Researcher: What surface of the target does the binder cover?

Modeller: It covers a patch of strands and adjoining loops on a bacterial DUF1093 domain-containing protein, where hydrophobic side chains mix with lysines and other polar groups. All structures and binding effects here are predicted by computer, not measured in a laboratory.

Researcher: The target sequence is: MAYSYTNSKGNTYYLHKKDTQLKNGRTQTIYFFAKTVRDDDSLDSVPAGYQVSESKNGLPVLKKAAG

The starting binder, a nanobody, is: QVQLVESGGGLVQAGGSLRLSCAVSGRTFSVKYVGWFRQAPGKEREFVATIWLSDDDTLYADSVKGRFTISRDTAKNMVFLQMNSLKIEDTALYYCAVNWFLRVATVDSSDVYAYWGQGTQVTVSS

This is the structural model for those sequences.
Amino acid sequence: MAYSYTNSKGNTYYLHKKDTQLKNGRTQTIYFFAKTVRDDDSLDSVPAGYQVSESKNGLPVLKKAAG
Amino acid sequence: QVQLVESGGGLVQAGGSLRLSCAVSGRTFSVKYVGWFRQAPGKEREFVATIWLSDDDTLYADSVKGRFTISRDTAKNMVFLQMNSLKIEDTALYYCAVNWFLRVATVDSSDVYAYWGQGTQVTVSS
């Protein structure tokens, strides 16, 4: 089940990850929120070390936990 | 592909203000967001702020929220960081950075930025 976040404006987003290939051939995992679930890319939990926050316009973001 | 030049750093007393600039040139059509990071001696590089170029949405680190403002000049491909109420702990080398990934959730991670400037030094004295 995809992790969902409902922002302060009442819009619900679902957490996903995607592996992308860097120029040096290494794979970078990126995370993103989308308004629809893509079952192949969805995550059921927030990655360790992160917490959900919102941008000024209400876009959910993952911020590193305070340390 | 993309070149970044920071400017505006300097020595300033605590409580003072500085405005940093990031000039973005090259293949700028692919840039989706611009971030500011800083690194103090002996510390890891730390997220400061980012701006999404599509809608001017912004995000700030908690340590600078309310004191720093990120903005941009669309006509000149310039991004700015206005730093007010500066504290000694704001002393650092400040970098701007850019990426082409659309709507990445971890914009406070240096790993998601593809191109970096050389940095501009900000020194806050008591």

Numbering each chain sequentially, how do they meet?

Modeller: The binder's CDR2 lies against target S55, K56, N57, L59 and V61. Its CDR3 reaches from target T20 and I30 across Y31, F32 and F33 to Y50 and L62. Framework D62 forms a salt bridge with target K63.

Researcher: With that design as the parent, what do the binder replacements T58->Y and A105->R do?

Modeller: The modelled interaction gets weaker, with no reliable pose. In the parent, CDR2's T58 hydrogen-bonds backbone to backbone with target K56. CDR3's A105 does likewise with target Y31 and L62, nestling against F32 and F33. Arginine may not fit there, though either replacement could be responsible.

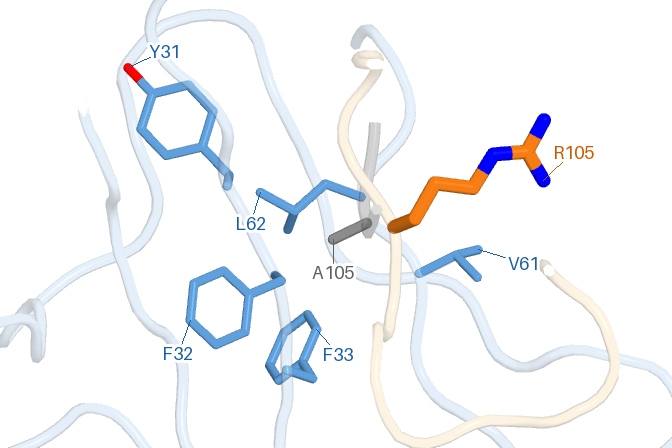
A105->R beside target Y31, F32, F33 and L62, with the old side chain gray, the new one orange and the target blue. Throughout, dashed lines are the polar contacts of just the one model drawn; the text goes by what most predictions agree on, which may be fewer bonds.

Researcher: What about V104->I with A105->F?

Modeller: This also weakens the modelled interaction, leaving the pose uncertain. V104 only grazes target I30 and Y31 in the parent. Both replacements enlarge CDR3 where its backbone meets the target, so crowding is plausible.

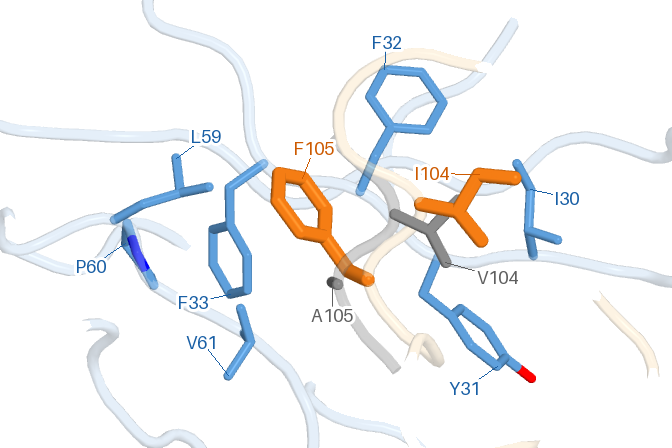
A105->F and V104->I near target I30, Y31, F32 and F33.

Researcher: And W52->Y with T58->V, both in CDR2?

Modeller: The prediction is a weaker interaction, without a dependable pose. W52 rests on target S55, L59 and V61, which tyrosine's smaller ring may cover less well. Valine also removes T58's hydroxyl, so the cause is unresolved.

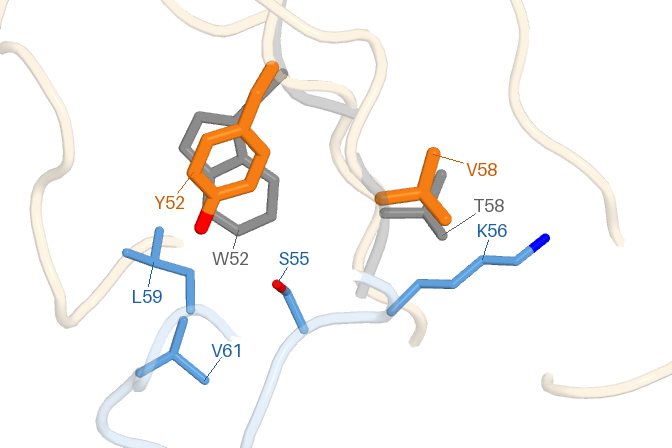
W52->Y and T58->V with target S55, K56, L59 and V61.

Researcher: How does L59->G with F101->N fare?

Modeller: The modelled interaction weakens, and no convincing pose emerges. Binder L59 normally touches target V61, and CDR3's F101 lies on target T20 and I30. The candidate probably sacrifices hydrophobic contact in both loops, so it too is set aside.

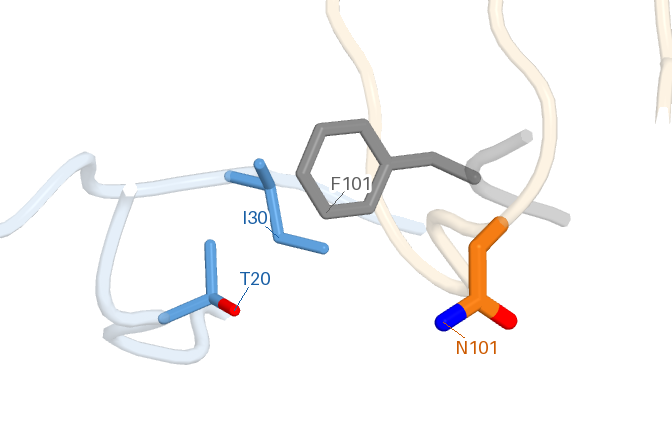
F101->N near target T20 and I30, laid onto the parent's pose.

Researcher: What happens with D108->S and S109->D in CDR3?

Modeller: The modelled interaction gets stronger, making this the new parent. D108 lies against target K63 and hydrogen-bonds to K64's backbone, whereas serine merely brushes L62 and K63. But position 109, previously without steady contact, now leans on target Y50 and hydrogen-bonds to it. Binder D111 gains a backbone hydrogen bond with target Q28, while F101 loses T20 and I30. The carboxylate may be better placed beside a tyrosine hydroxyl.

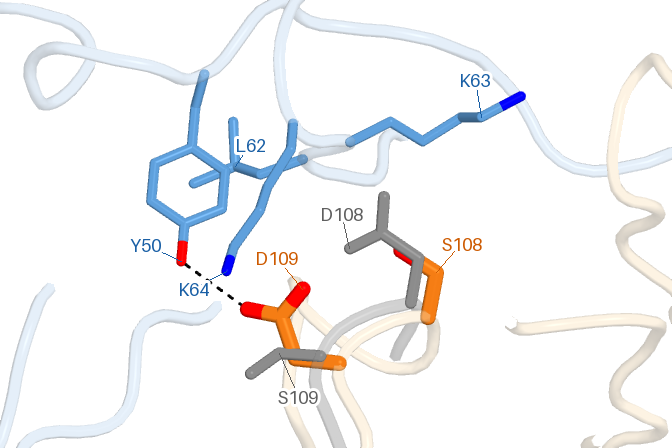
D108->S and S109->D with target Y50, L62, K63 and K64.

Researcher: Next, V104->I with Y115->L?

Modeller: A far weaker interaction is predicted, with no trustworthy pose. In this parent, V104 sits on target I30, while CDR3's Y115 hardly reaches target K23. Isoleucine's reappearance suggests limited room at 104, without proving it.

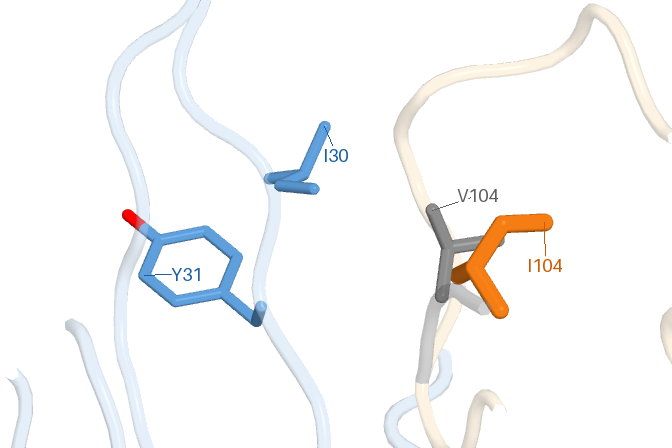
V104->I beside target I30 and Y31.

Researcher: What about Y33->N with L59->F?

Modeller: Together they strengthen the modelled interaction, and both carry forward. Binder position 33, in CDR1, has no steady contact either way. Where leucine touches only target V61, phenylalanine spreads over S53, E54, S55, V61 and K63. F101 also regains target T20 and I30. The broad ring seems to suit that strand, although Y33->N could contribute indirectly.

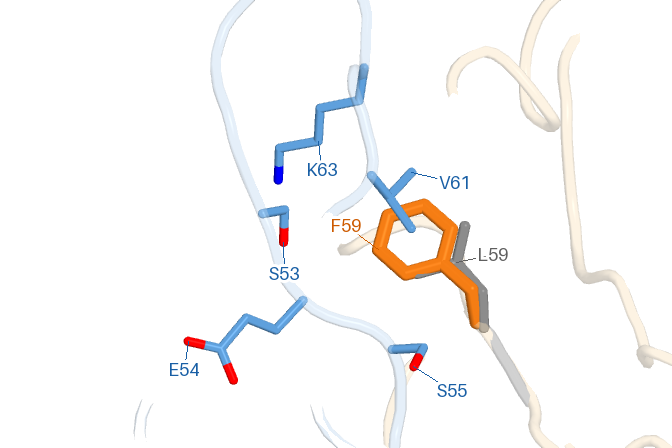
L59->F with target S53, E54, S55, V61 and K63.

Researcher: And W100->L with L102->A in CDR3?

Modeller: The modelled interaction is stronger, so this becomes the parent. W100's contact with target K23 disappears, and neither new side chain, nor the old L102, touches the target steadily. The contacts do not explain the gain.

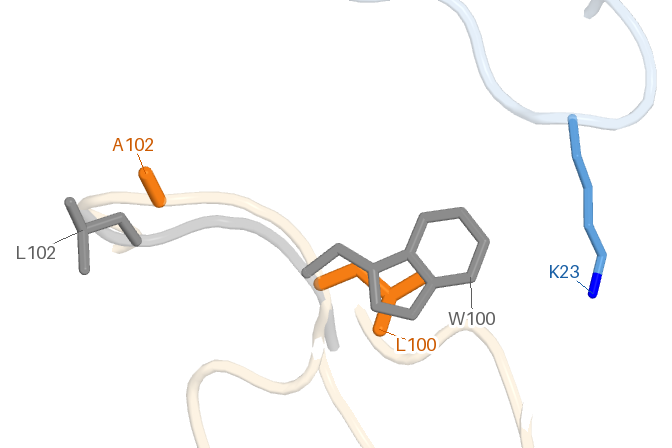
W100->L and L102->A near target K23.

Researcher: How about F101->M with D111->Q?

Modeller: The modelled interaction is essentially unchanged, and the parent stays. F101 covers target T20, L22 and I30, while methionine keeps only I30. Either residue at 111 just skims target Q28. A flexible hydrophobic side chain apparently suffices at 101.

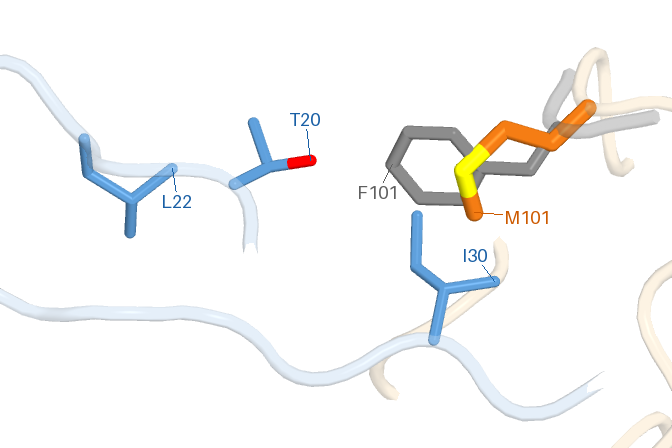
F101->M with target T20, L22 and I30.

Researcher: What do T58->A and A105->M do?

Modeller: They make the modelled interaction much weaker, with no reliable pose. The parent's backbone bonds to target K56, Y31 and L62 need no particular side chain, but they do need close approach. As with arginine and phenylalanine, extra bulk at 105 may prevent that, though each comes with another replacement.

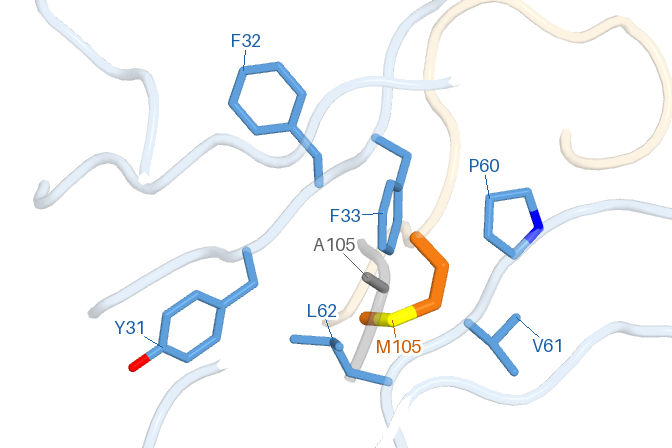
A105->M among target Y31, F32, F33 and L62.

Researcher: And D57->S with F59->Y in CDR2?

Modeller: The modelled interaction weakens sharply. Binder D57 hydrogen-bonds to target S55 and the backbone of K56 and N57, while serine only rests against N57. Tyrosine keeps target S53, S55 and V61 but loses E54. Binder D55 gains a backbone hydrogen bond with target N57, and D109 no longer leans on Y50. Losing D57's network seems the likeliest cost.

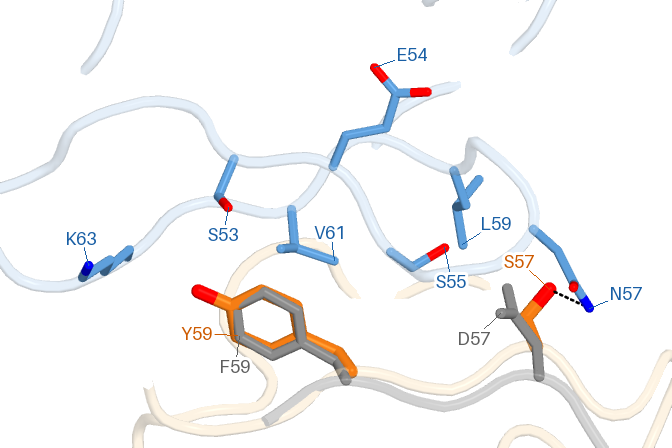
F59->Y and D57->S with target S53, E54, S55, N57 and V61.

Researcher: What about D55->M with D57->E?

Modeller: Again the predicted interaction is far weaker. Glutamate keeps D57's hydrogen bonds and adds another to target N57, but binder F59 loses contact with target S55. Methionine gives up D55's faint touch on target N57. The longer acid might shift CDR2, or D55 might support the loop; the contacts cannot settle it.

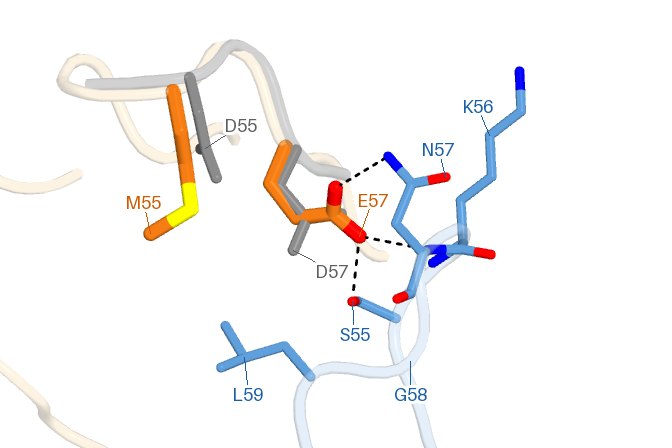
D57->E and D55->M with target S55, K56 and N57.

Researcher: How does R103->K with D111->E compare?

Modeller: The modelled interaction holds about level, so the parent remains. CDR3's R103 lies on target F32, whereas lysine only grazes Y31, F32 and F33. Glutamate brushes target Q28 and K64, much as aspartate brushes Q28. Both replacements preserve charge, perhaps easing the exchange.

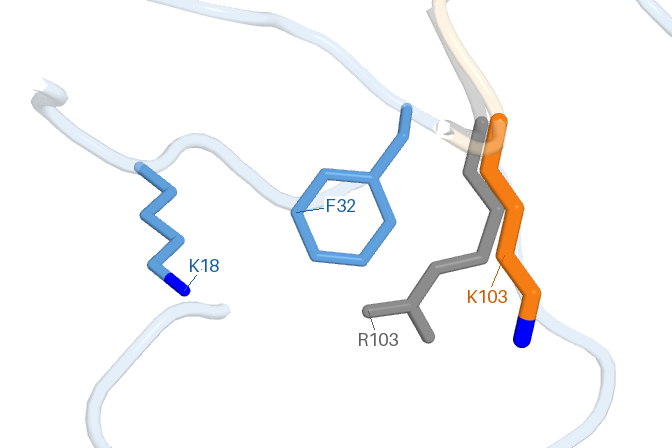
R103->K near target K18 and F32.

Researcher: And T58->W with D111->H?

Modeller: The modelled interaction hardly changes, and neither is adopted. Tryptophan keeps the backbone bond to target K56 and adds packing against it, while histidine still skims Q28. Binder D55 gains a hydrogen bond to target N57, and V107 meets target V61. Position 58 evidently has room, suggesting that bulk there does not explain the earlier T58->Y candidate.

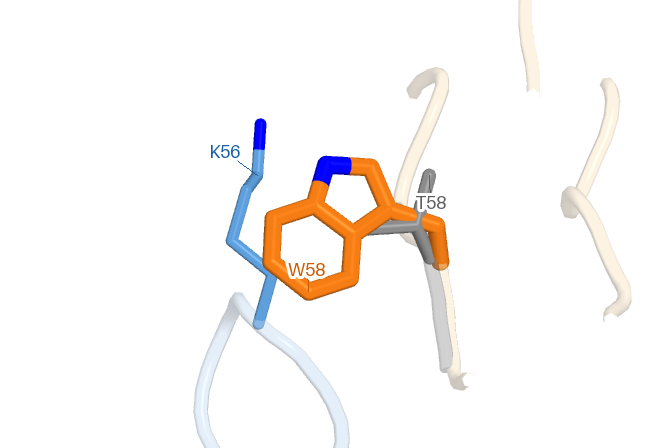
T58->W beside target K56.

Researcher: What about F101->L with Y115->D?

Modeller: The predicted strength is about the same, leaving the parent in place. Leucine trades F101's coverage of target T20, L22 and I30 for a light touch on I30. Aspartate loses Y115's marginal contact with target K23. That tolerance at 115 casts more suspicion on V104->I earlier.

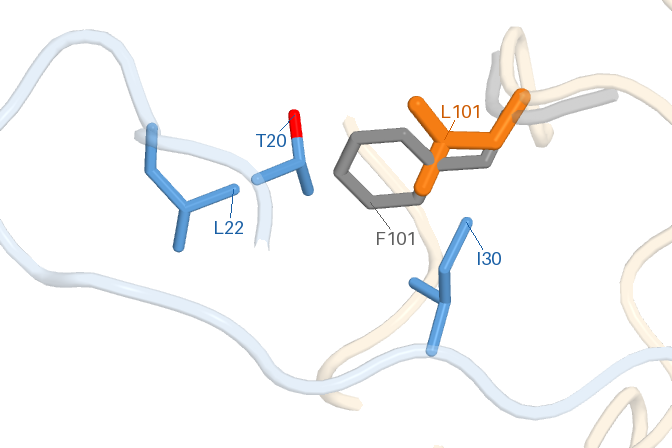
F101->L with target T20, L22 and I30.

Researcher: And T58->S with F101->N?

Modeller: The modelled interaction gets much weaker, and the pose is unreliable. The parent's contacts here are T58's with target K56 and F101's with T20, L22 and I30. Since methionine and leucine are tolerated at 101, asparagine's polarity may be the problem, though T58->S could share the blame.

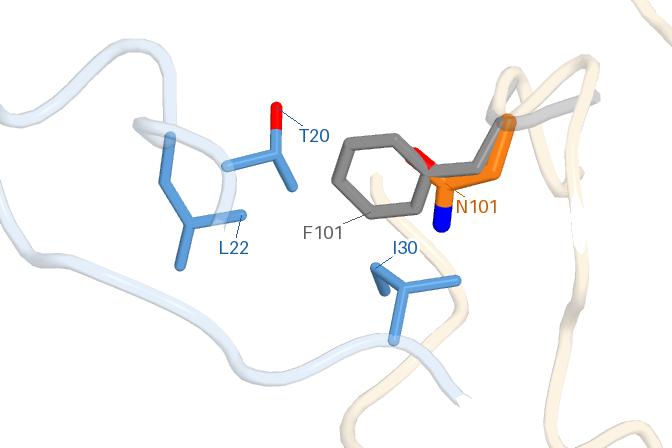
F101->N near target T20, L22 and I30, laid onto the parent's pose.

Researcher: Which design is best overall?

Modeller: The one carrying Y33->N, L59->F, W100->L, L102->A, D108->S and S109->D. Its modelled interaction is far stronger than the starting design's, with moderate confidence in the interface.

Its sequence is: QVQLVESGGGLVQAGGSLRLSCAVSGRTFSVKNVGWFRQAPGKEREFVATIWLSDDDTFYADSVKGRFTISRDTAKNMVFLQMNSLKIEDTALYYCAVNLFARVATVSDSDVYAYWGQGTQVTVSS

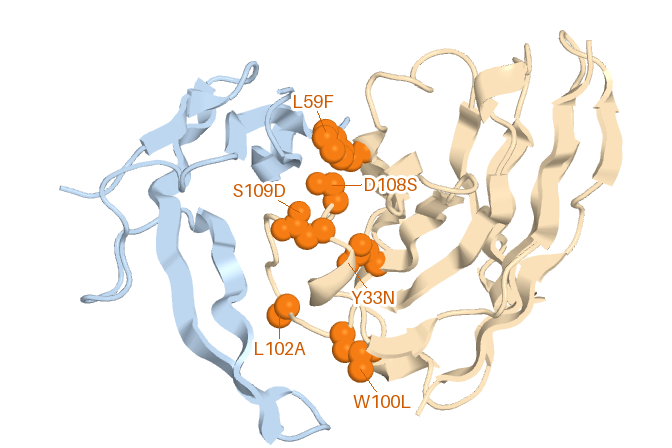
The final complex, target pale blue and binder pale orange, with side chains that differ from the start as orange spheres.

Researcher: What does this target want from a binder?

Modeller: In CDR2, the predictions favor W52 against target S55 and L59, D57 hydrogen-bonding to the S55 to N57 stretch, and phenylalanine at 59 across target S53, E54, S55 and V61. Binder position 58 supplies a backbone bond to target K56, and framework D62 pairs with target K63.

In CDR3, they favor a hydrophobic residue at 101 near target I30, compact V104 and A105 where the backbones meet, T106 against target Y31, Y50 and L62, and aspartate at 109 beside Y50. Binder position 111 looks permissive. They argue against enlarging 104 or 105, putting asparagine at 101 and replacing D57, although each lesson rests on paired replacements.